The target was the fimbrial outer membrane usher protein of the Klebsiella/Raoultella group, possibly a single domain of it.

Target sequence: MQNNVTIMARQANSQPLPFAASIFDPSGKEIGVVGQGSMMFISDASVQHATVKWSGGQCTVELGKAKSKERVCR

Starting nanobody, numbered sequentially like the target: EVQLVESGGGLVQPGGSLRLSCAASGYTVGVFMQGWYRQAPGKGREFVAAILRSGSTLYADSVKGRFTISRDNSKNTVYLQMNSLRAEDTAVYYCAAFSRVDHVEPYWGQGTQVTVSS

All structures were computed, and every effect on binding was judged from a modelled interface rather than measured.

## Mutant 1: position 104

Changing valine 104 to phenylalanine in the binder's CDR3 improved predicted binding. Valine had rested against the target's Ser55, whereas the ring reached Phe24, Lys53 and Trp54, whose aromatic and aliphatic surfaces probably suited it. The binder's Glu105 also gained a hydrogen bond to Ser55, and its Arg100 a salt bridge to the target's Glu30. This mutant became the baseline.

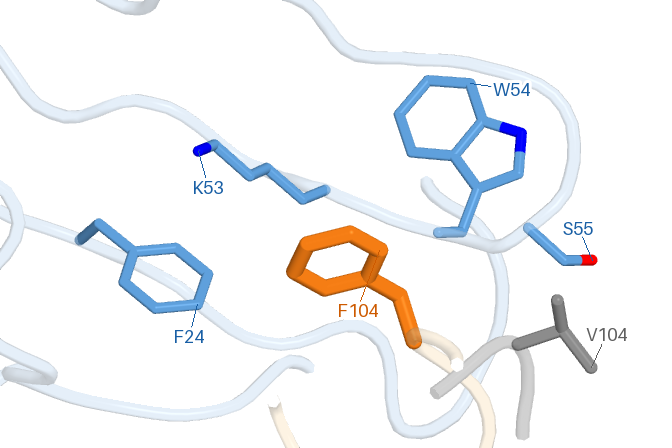
Valine 104 to phenylalanine beside target Phe24, Lys53, Trp54 and Ser55, with the old side chain gray, the new one orange and target residues blue. Throughout, dashed lines are the polar contacts of just the one model drawn; the text goes by what most predictions agree on, which may be fewer bonds.

## Mutant 2: positions 58 and 59

With leucine 58 to lysine and tyrosine 59 to leucine, both in CDR2, predicted binding was far weaker. Leu58 had nestled against the target's Asn4, Phe41, Ile42 and Ser43, while Tyr59 only grazed Phe41. The mutant could not be placed reliably. Burying a charge was a plausible cause, although the substitutions were not separated.

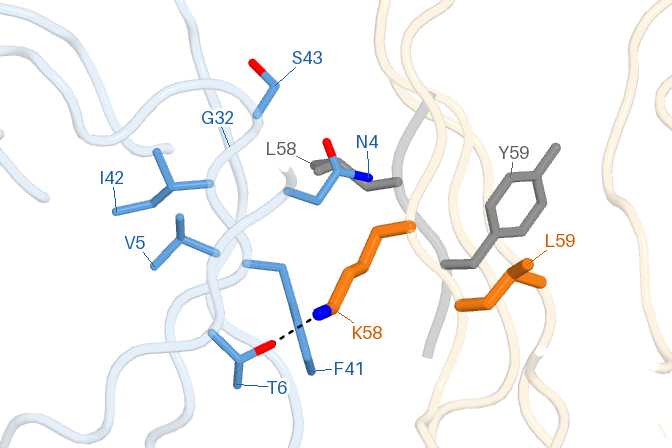
Leucine 58 to lysine and tyrosine 59 to leucine near target Asn4, Phe41, Ile42 and Ser43.

## Mutant 3: position 104

The substitution of phenylalanine 104 to glutamate was computed to be unfavorable. The ring's packing against the target's Phe24, Lys53 and Trp54 disappeared, and glutamate found no lasting partner, even in the lysine. The patch appeared to reward nonpolar surface over a complementary charge.

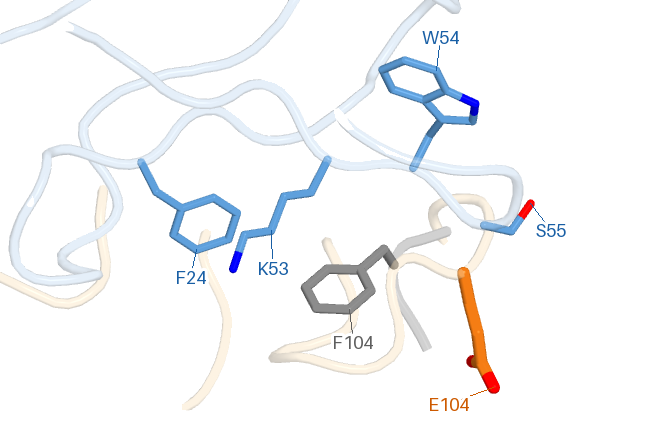
Phenylalanine 104 to glutamate near target Phe24, Lys53 and Trp54.

## Mutant 4: position 52

Leucine 52 to isoleucine, in CDR2, reduced predicted binding. Both isomers lay against the target's Ile31, so the contacts did not explain the loss. Branching closer to the backbone may have fitted less comfortably.

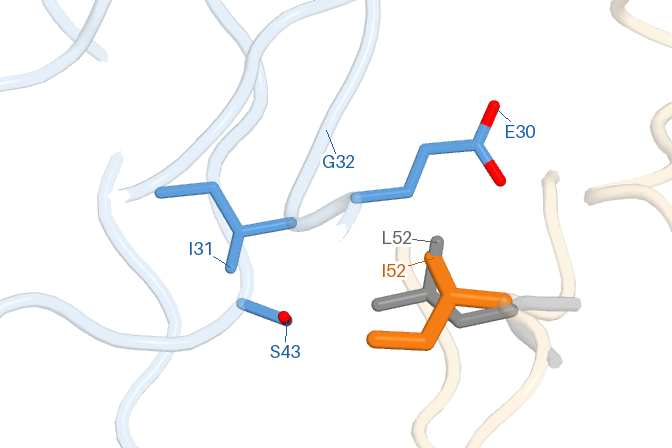
Leucine 52 to isoleucine beside target Ile31.

## Mutant 5: position 58

The mutant carrying leucine 58 to glutamine was predicted to bind far worse. Leucine's fit against the target's Phe41 and Ile42 gave way to an uncertain binding arrangement. Because this substitution stood alone, it suggested that even an uncharged polar group was costly here.

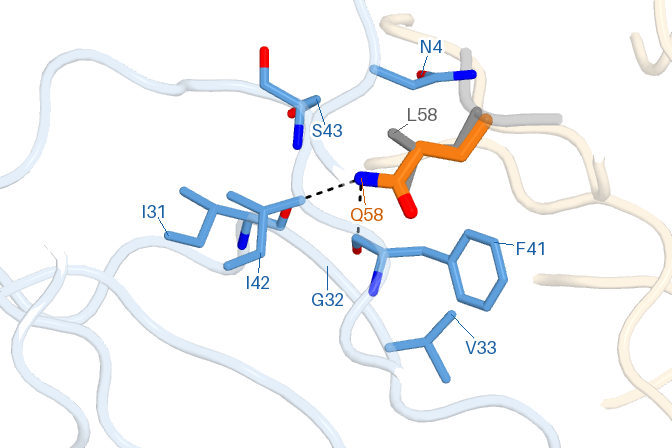
Leucine 58 to glutamine near target Asn4, Phe41, Ile42 and Ser43.

## Mutant 6: position 100

Predicted binding was stronger after changing arginine 100 to valine in CDR3. Arginine had touched the target's Phe24 and paired with Glu30, while valine made no persistent contact and the binder's Met33 newly met the target's Ser22. The contacts offered little explanation, though an exposed salt bridge often barely repays the cost of desolvating and immobilizing a long side chain. Val100 joined Phe104 in the baseline.

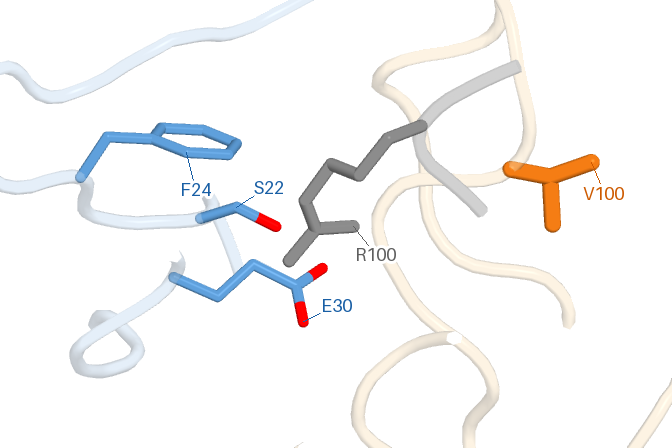
Arginine 100 to valine near target Ser22, Phe24 and Glu30.

## Mutant 7: positions 57 and 58

Combining threonine 57 to isoleucine with leucine 58 to asparagine made the binder much less likely to bind, by the model. Thr57 had formed hydrogen bonds to the target's Gln2 and Asn4, next to the packed Leu58, but the mutant had no dependable placement. A polar residue at 58 was again a likely cause, though Ile57 could have contributed.

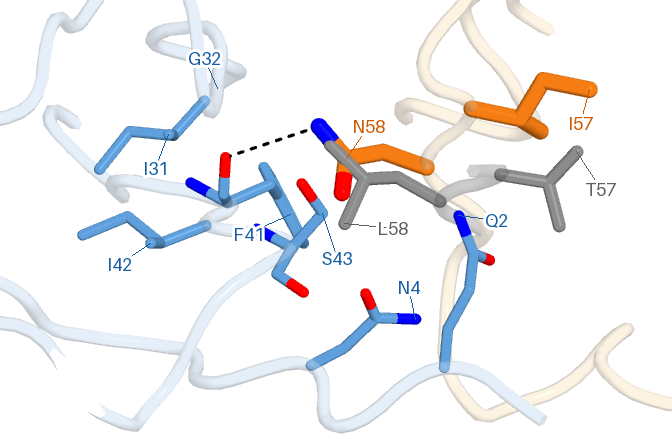
Threonine 57 to isoleucine and leucine 58 to asparagine near target Gln2, Asn4, Phe41 and Ile42.

## Mutant 8: position 56

Serine 56 to aspartate, in CDR2, left predicted binding essentially unchanged. Serine had only brushed the target's Gln2, and aspartate made fuller contact with it, apparently too peripheral to matter. The baseline kept serine.

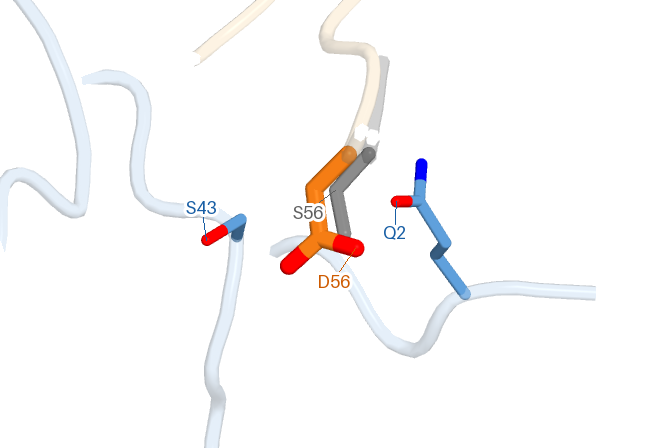
Serine 56 to aspartate near target Gln2 and Ser43.

## Mutant 9: position 56

Serine 56 to lysine was likewise computed to be neutral. Lysine lay against the target's Ser43 instead of skimming Gln2, and the binder's Met33 lost touch with the target's Ser22. Tolerance of either charge suggested a position largely open to solvent.

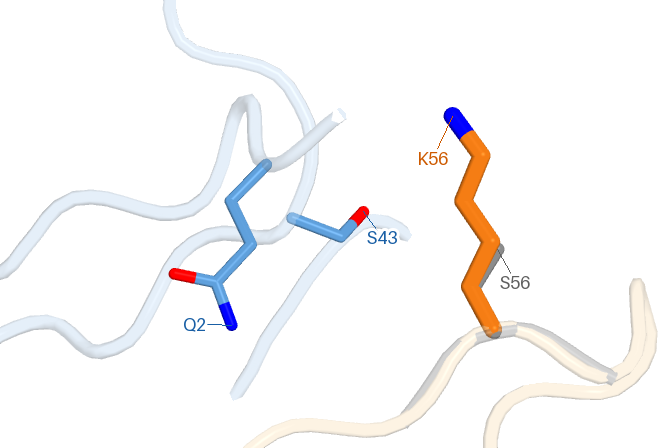
Serine 56 to lysine near target Gln2 and Ser43.

## Mutant 10: position 58

Changing leucine 58 to arginine sharply reduced predicted binding. No trustworthy complex emerged to replace leucine's packing on the target's Asn4, Phe41, Ile42 and Ser43. As with lysine, glutamine and asparagine, a polar end group seemed ill suited to this partly hydrophobic site.

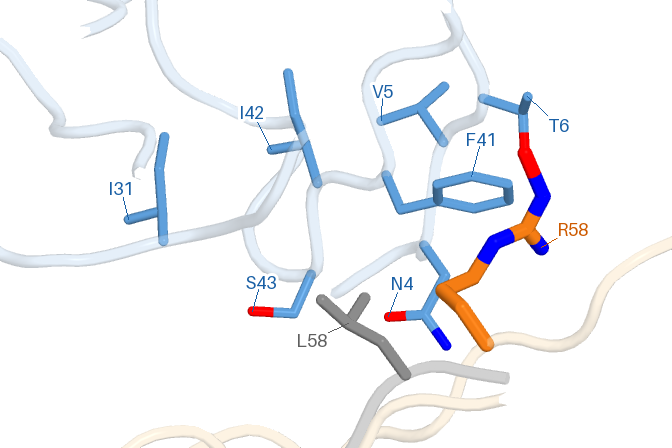
Leucine 58 to arginine near target Asn4, Phe41, Ile42 and Ser43.

## Mutant 11: positions 53 and 104

Together, arginine 53 to tyrosine in CDR2 and phenylalanine 104 to tyrosine were computed to be unfavorable. Tyr53 made a backbone hydrogen bond to the target's Glu30, which arginine had hardly reached. Tyr104 kept the aromatic packing and added a main-chain bond to Ser55. However, the binder's Tyr37 lost its hydrogen bond to the target's Val34, and its Phe98 left Val33. Those losses may have outweighed the gains, but neither substitution could be singled out.

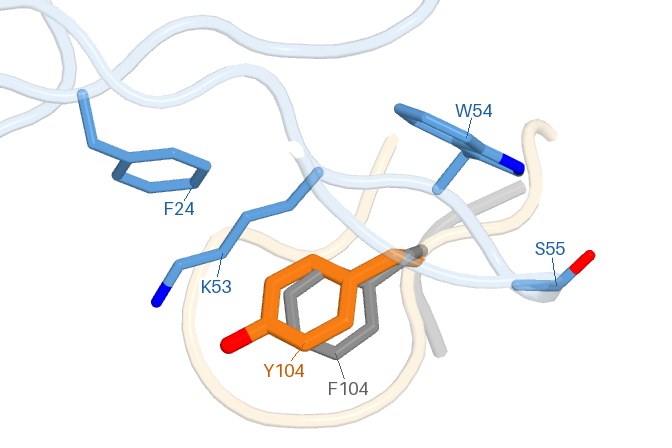
Phenylalanine 104 to tyrosine beside target Phe24, Lys53, Trp54 and Ser55.

## Mutant 12: position 57

Threonine 57 to tryptophan made no appreciable difference to predicted binding. The backbone hydrogen bonds to the target's Gln2 and Asn4 survived, and ring packing on Gln2 replaced threonine's side-chain bond. The position evidently had room for bulk but gained little from it.

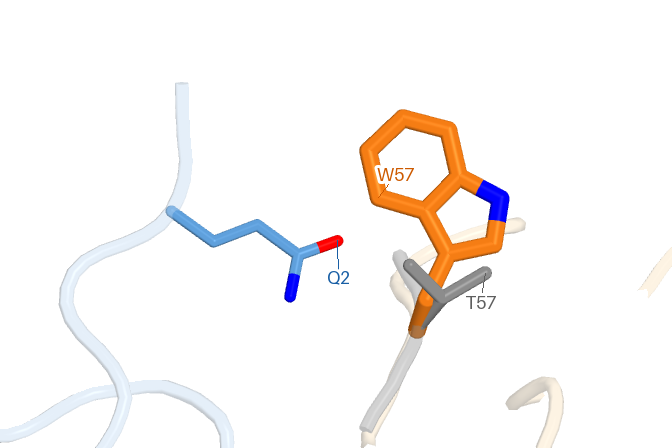
Threonine 57 to tryptophan beside target Gln2.

## Mutant 13: position 105

With glutamate 105 to leucine, in CDR3, the nanobody was predicted to bind worse. Glutamate had rested on the target's Ser55 and hydrogen-bonded to it, whereas leucine held no stable contact. Losing that polar partnership probably mattered, although the binder's Met33 also parted from the target's Ser22.

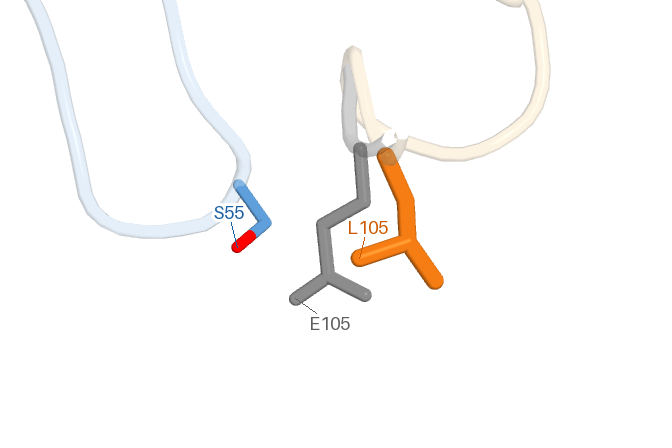
Glutamate 105 to leucine near target Ser55.

## Mutant 14: positions 98 and 104

Predicted binding held steady with phenylalanine 98 to tyrosine and phenylalanine 104 to tyrosine, both in CDR3. Tyr98 stayed on the target's Val33 and traded packing on Ala20 for a hydrogen bond to its backbone. Tyr104 retained the aromatic patch and bonded to Ser22 through its main chain. The binder's Tyr37 again lost its bond to the target's Val34, so gains and losses may have cancelled. The baseline kept both phenylalanines.

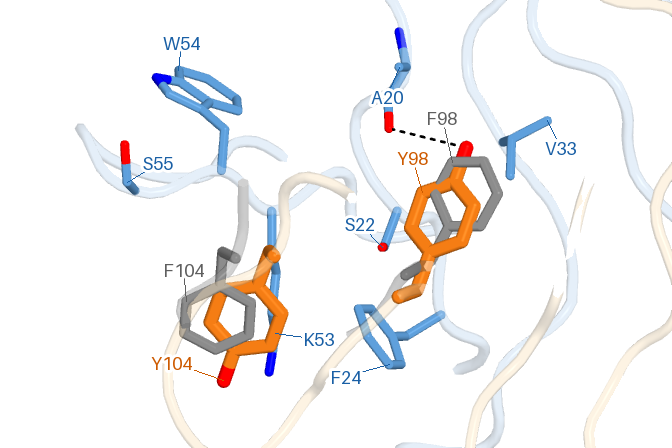
Phenylalanine 98 to tyrosine and phenylalanine 104 to tyrosine near target Ala20, Ser22, Phe24, Val33 and Trp54.

## Mutant 15: positions 57 and 58

Threonine 57 to proline with leucine 58 to isoleucine left predicted binding about the same and was not retained. Proline, which lacks an amide hydrogen, gave up the bonds to the target's Gln2 and Asn4, but the binder's Tyr59 formed a backbone bond to Asn4. Isoleucine preserved all of leucine's contacts, supporting the inference that position 58 needed an aliphatic side chain.

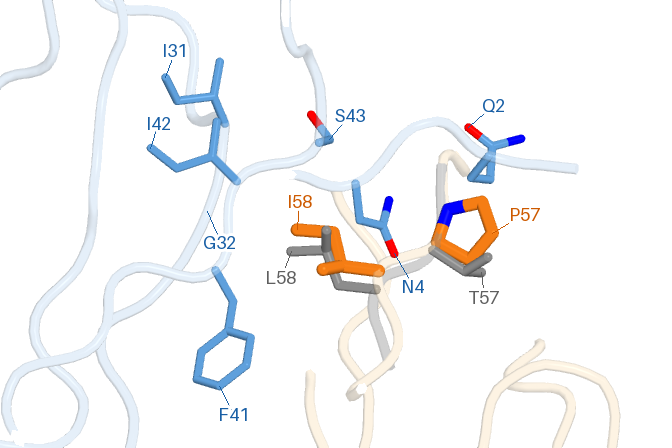
Threonine 57 to proline and leucine 58 to isoleucine near target Gln2, Asn4, Phe41 and Ile42.

## Mutant 16: positions 33 and 106

Methionine 33 to glycine in CDR1, paired with proline 106 to threonine in CDR3, improved predicted binding. Methionine had covered the target's Ser22, Glu30, Gly32 and Val33, while glycine scarcely met Glu30. Threonine packed on the target's Ala20 and hydrogen-bonded to its backbone, where proline had made only glancing contact. The binder's Leu52 gained contact with the target's Glu30 and Gly32, and its His103 formed a main-chain bond with Ser55. Removing bulk may have let the loops settle closer, though the credit could not be divided. Both substitutions were kept.

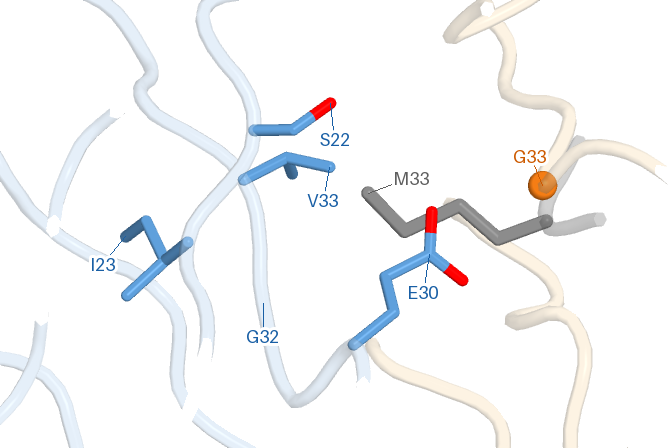
Methionine 33 to glycine near target Ser22, Glu30, Gly32 and Val33.

## What the predictions favored

The best design carried Gly33, Val100, Phe104 and Thr106, and was predicted to bind far better than the starting nanobody, with a confidently modelled interface.

Final sequence: EVQLVESGGGLVQPGGSLRLSCAASGYTVGVFGQGWYRQAPGKGREFVAAILRSGSTLYADSVKGRFTISRDNSKNTVYLQMNSLRAEDTAVYYCAAFSVVDHFETYWGQGTQVTVSS

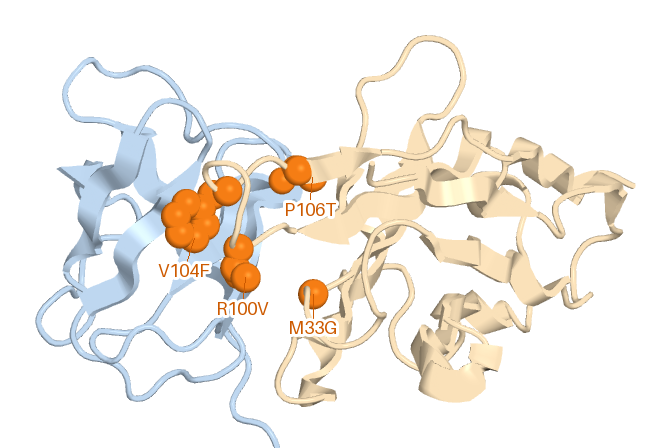
The final complex, with the target pale blue, the binder pale orange and side chains that differ from the start as orange spheres.

The predictions favored an aliphatic residue at binder position 58 against the target's Phe41 and Ile42, an aromatic ring at 104 against Phe24, Lys53 and Trp54, and leucine at 52 against Ile31. They also preferred glutamate at 105, valine at 100, which touched the target's Phe24 in the final complex, and the pairing of Gly33 with Thr106.

The binder's Phe98 covered the target's Ala20 and Val33. Its framework residues, never varied, supplied further packing: Tyr37, Arg45 and Trp108 on the target's Phe19, and Phe47 on Val33 and Phe41. Binder positions 56 and 57 were comparatively permissive.

The changes to avoid, by the model, were polar or charged residues at 58 above all, along with glutamate at 104, isoleucine at 52, leucine at 105 and the combination of Tyr53 with Tyr104.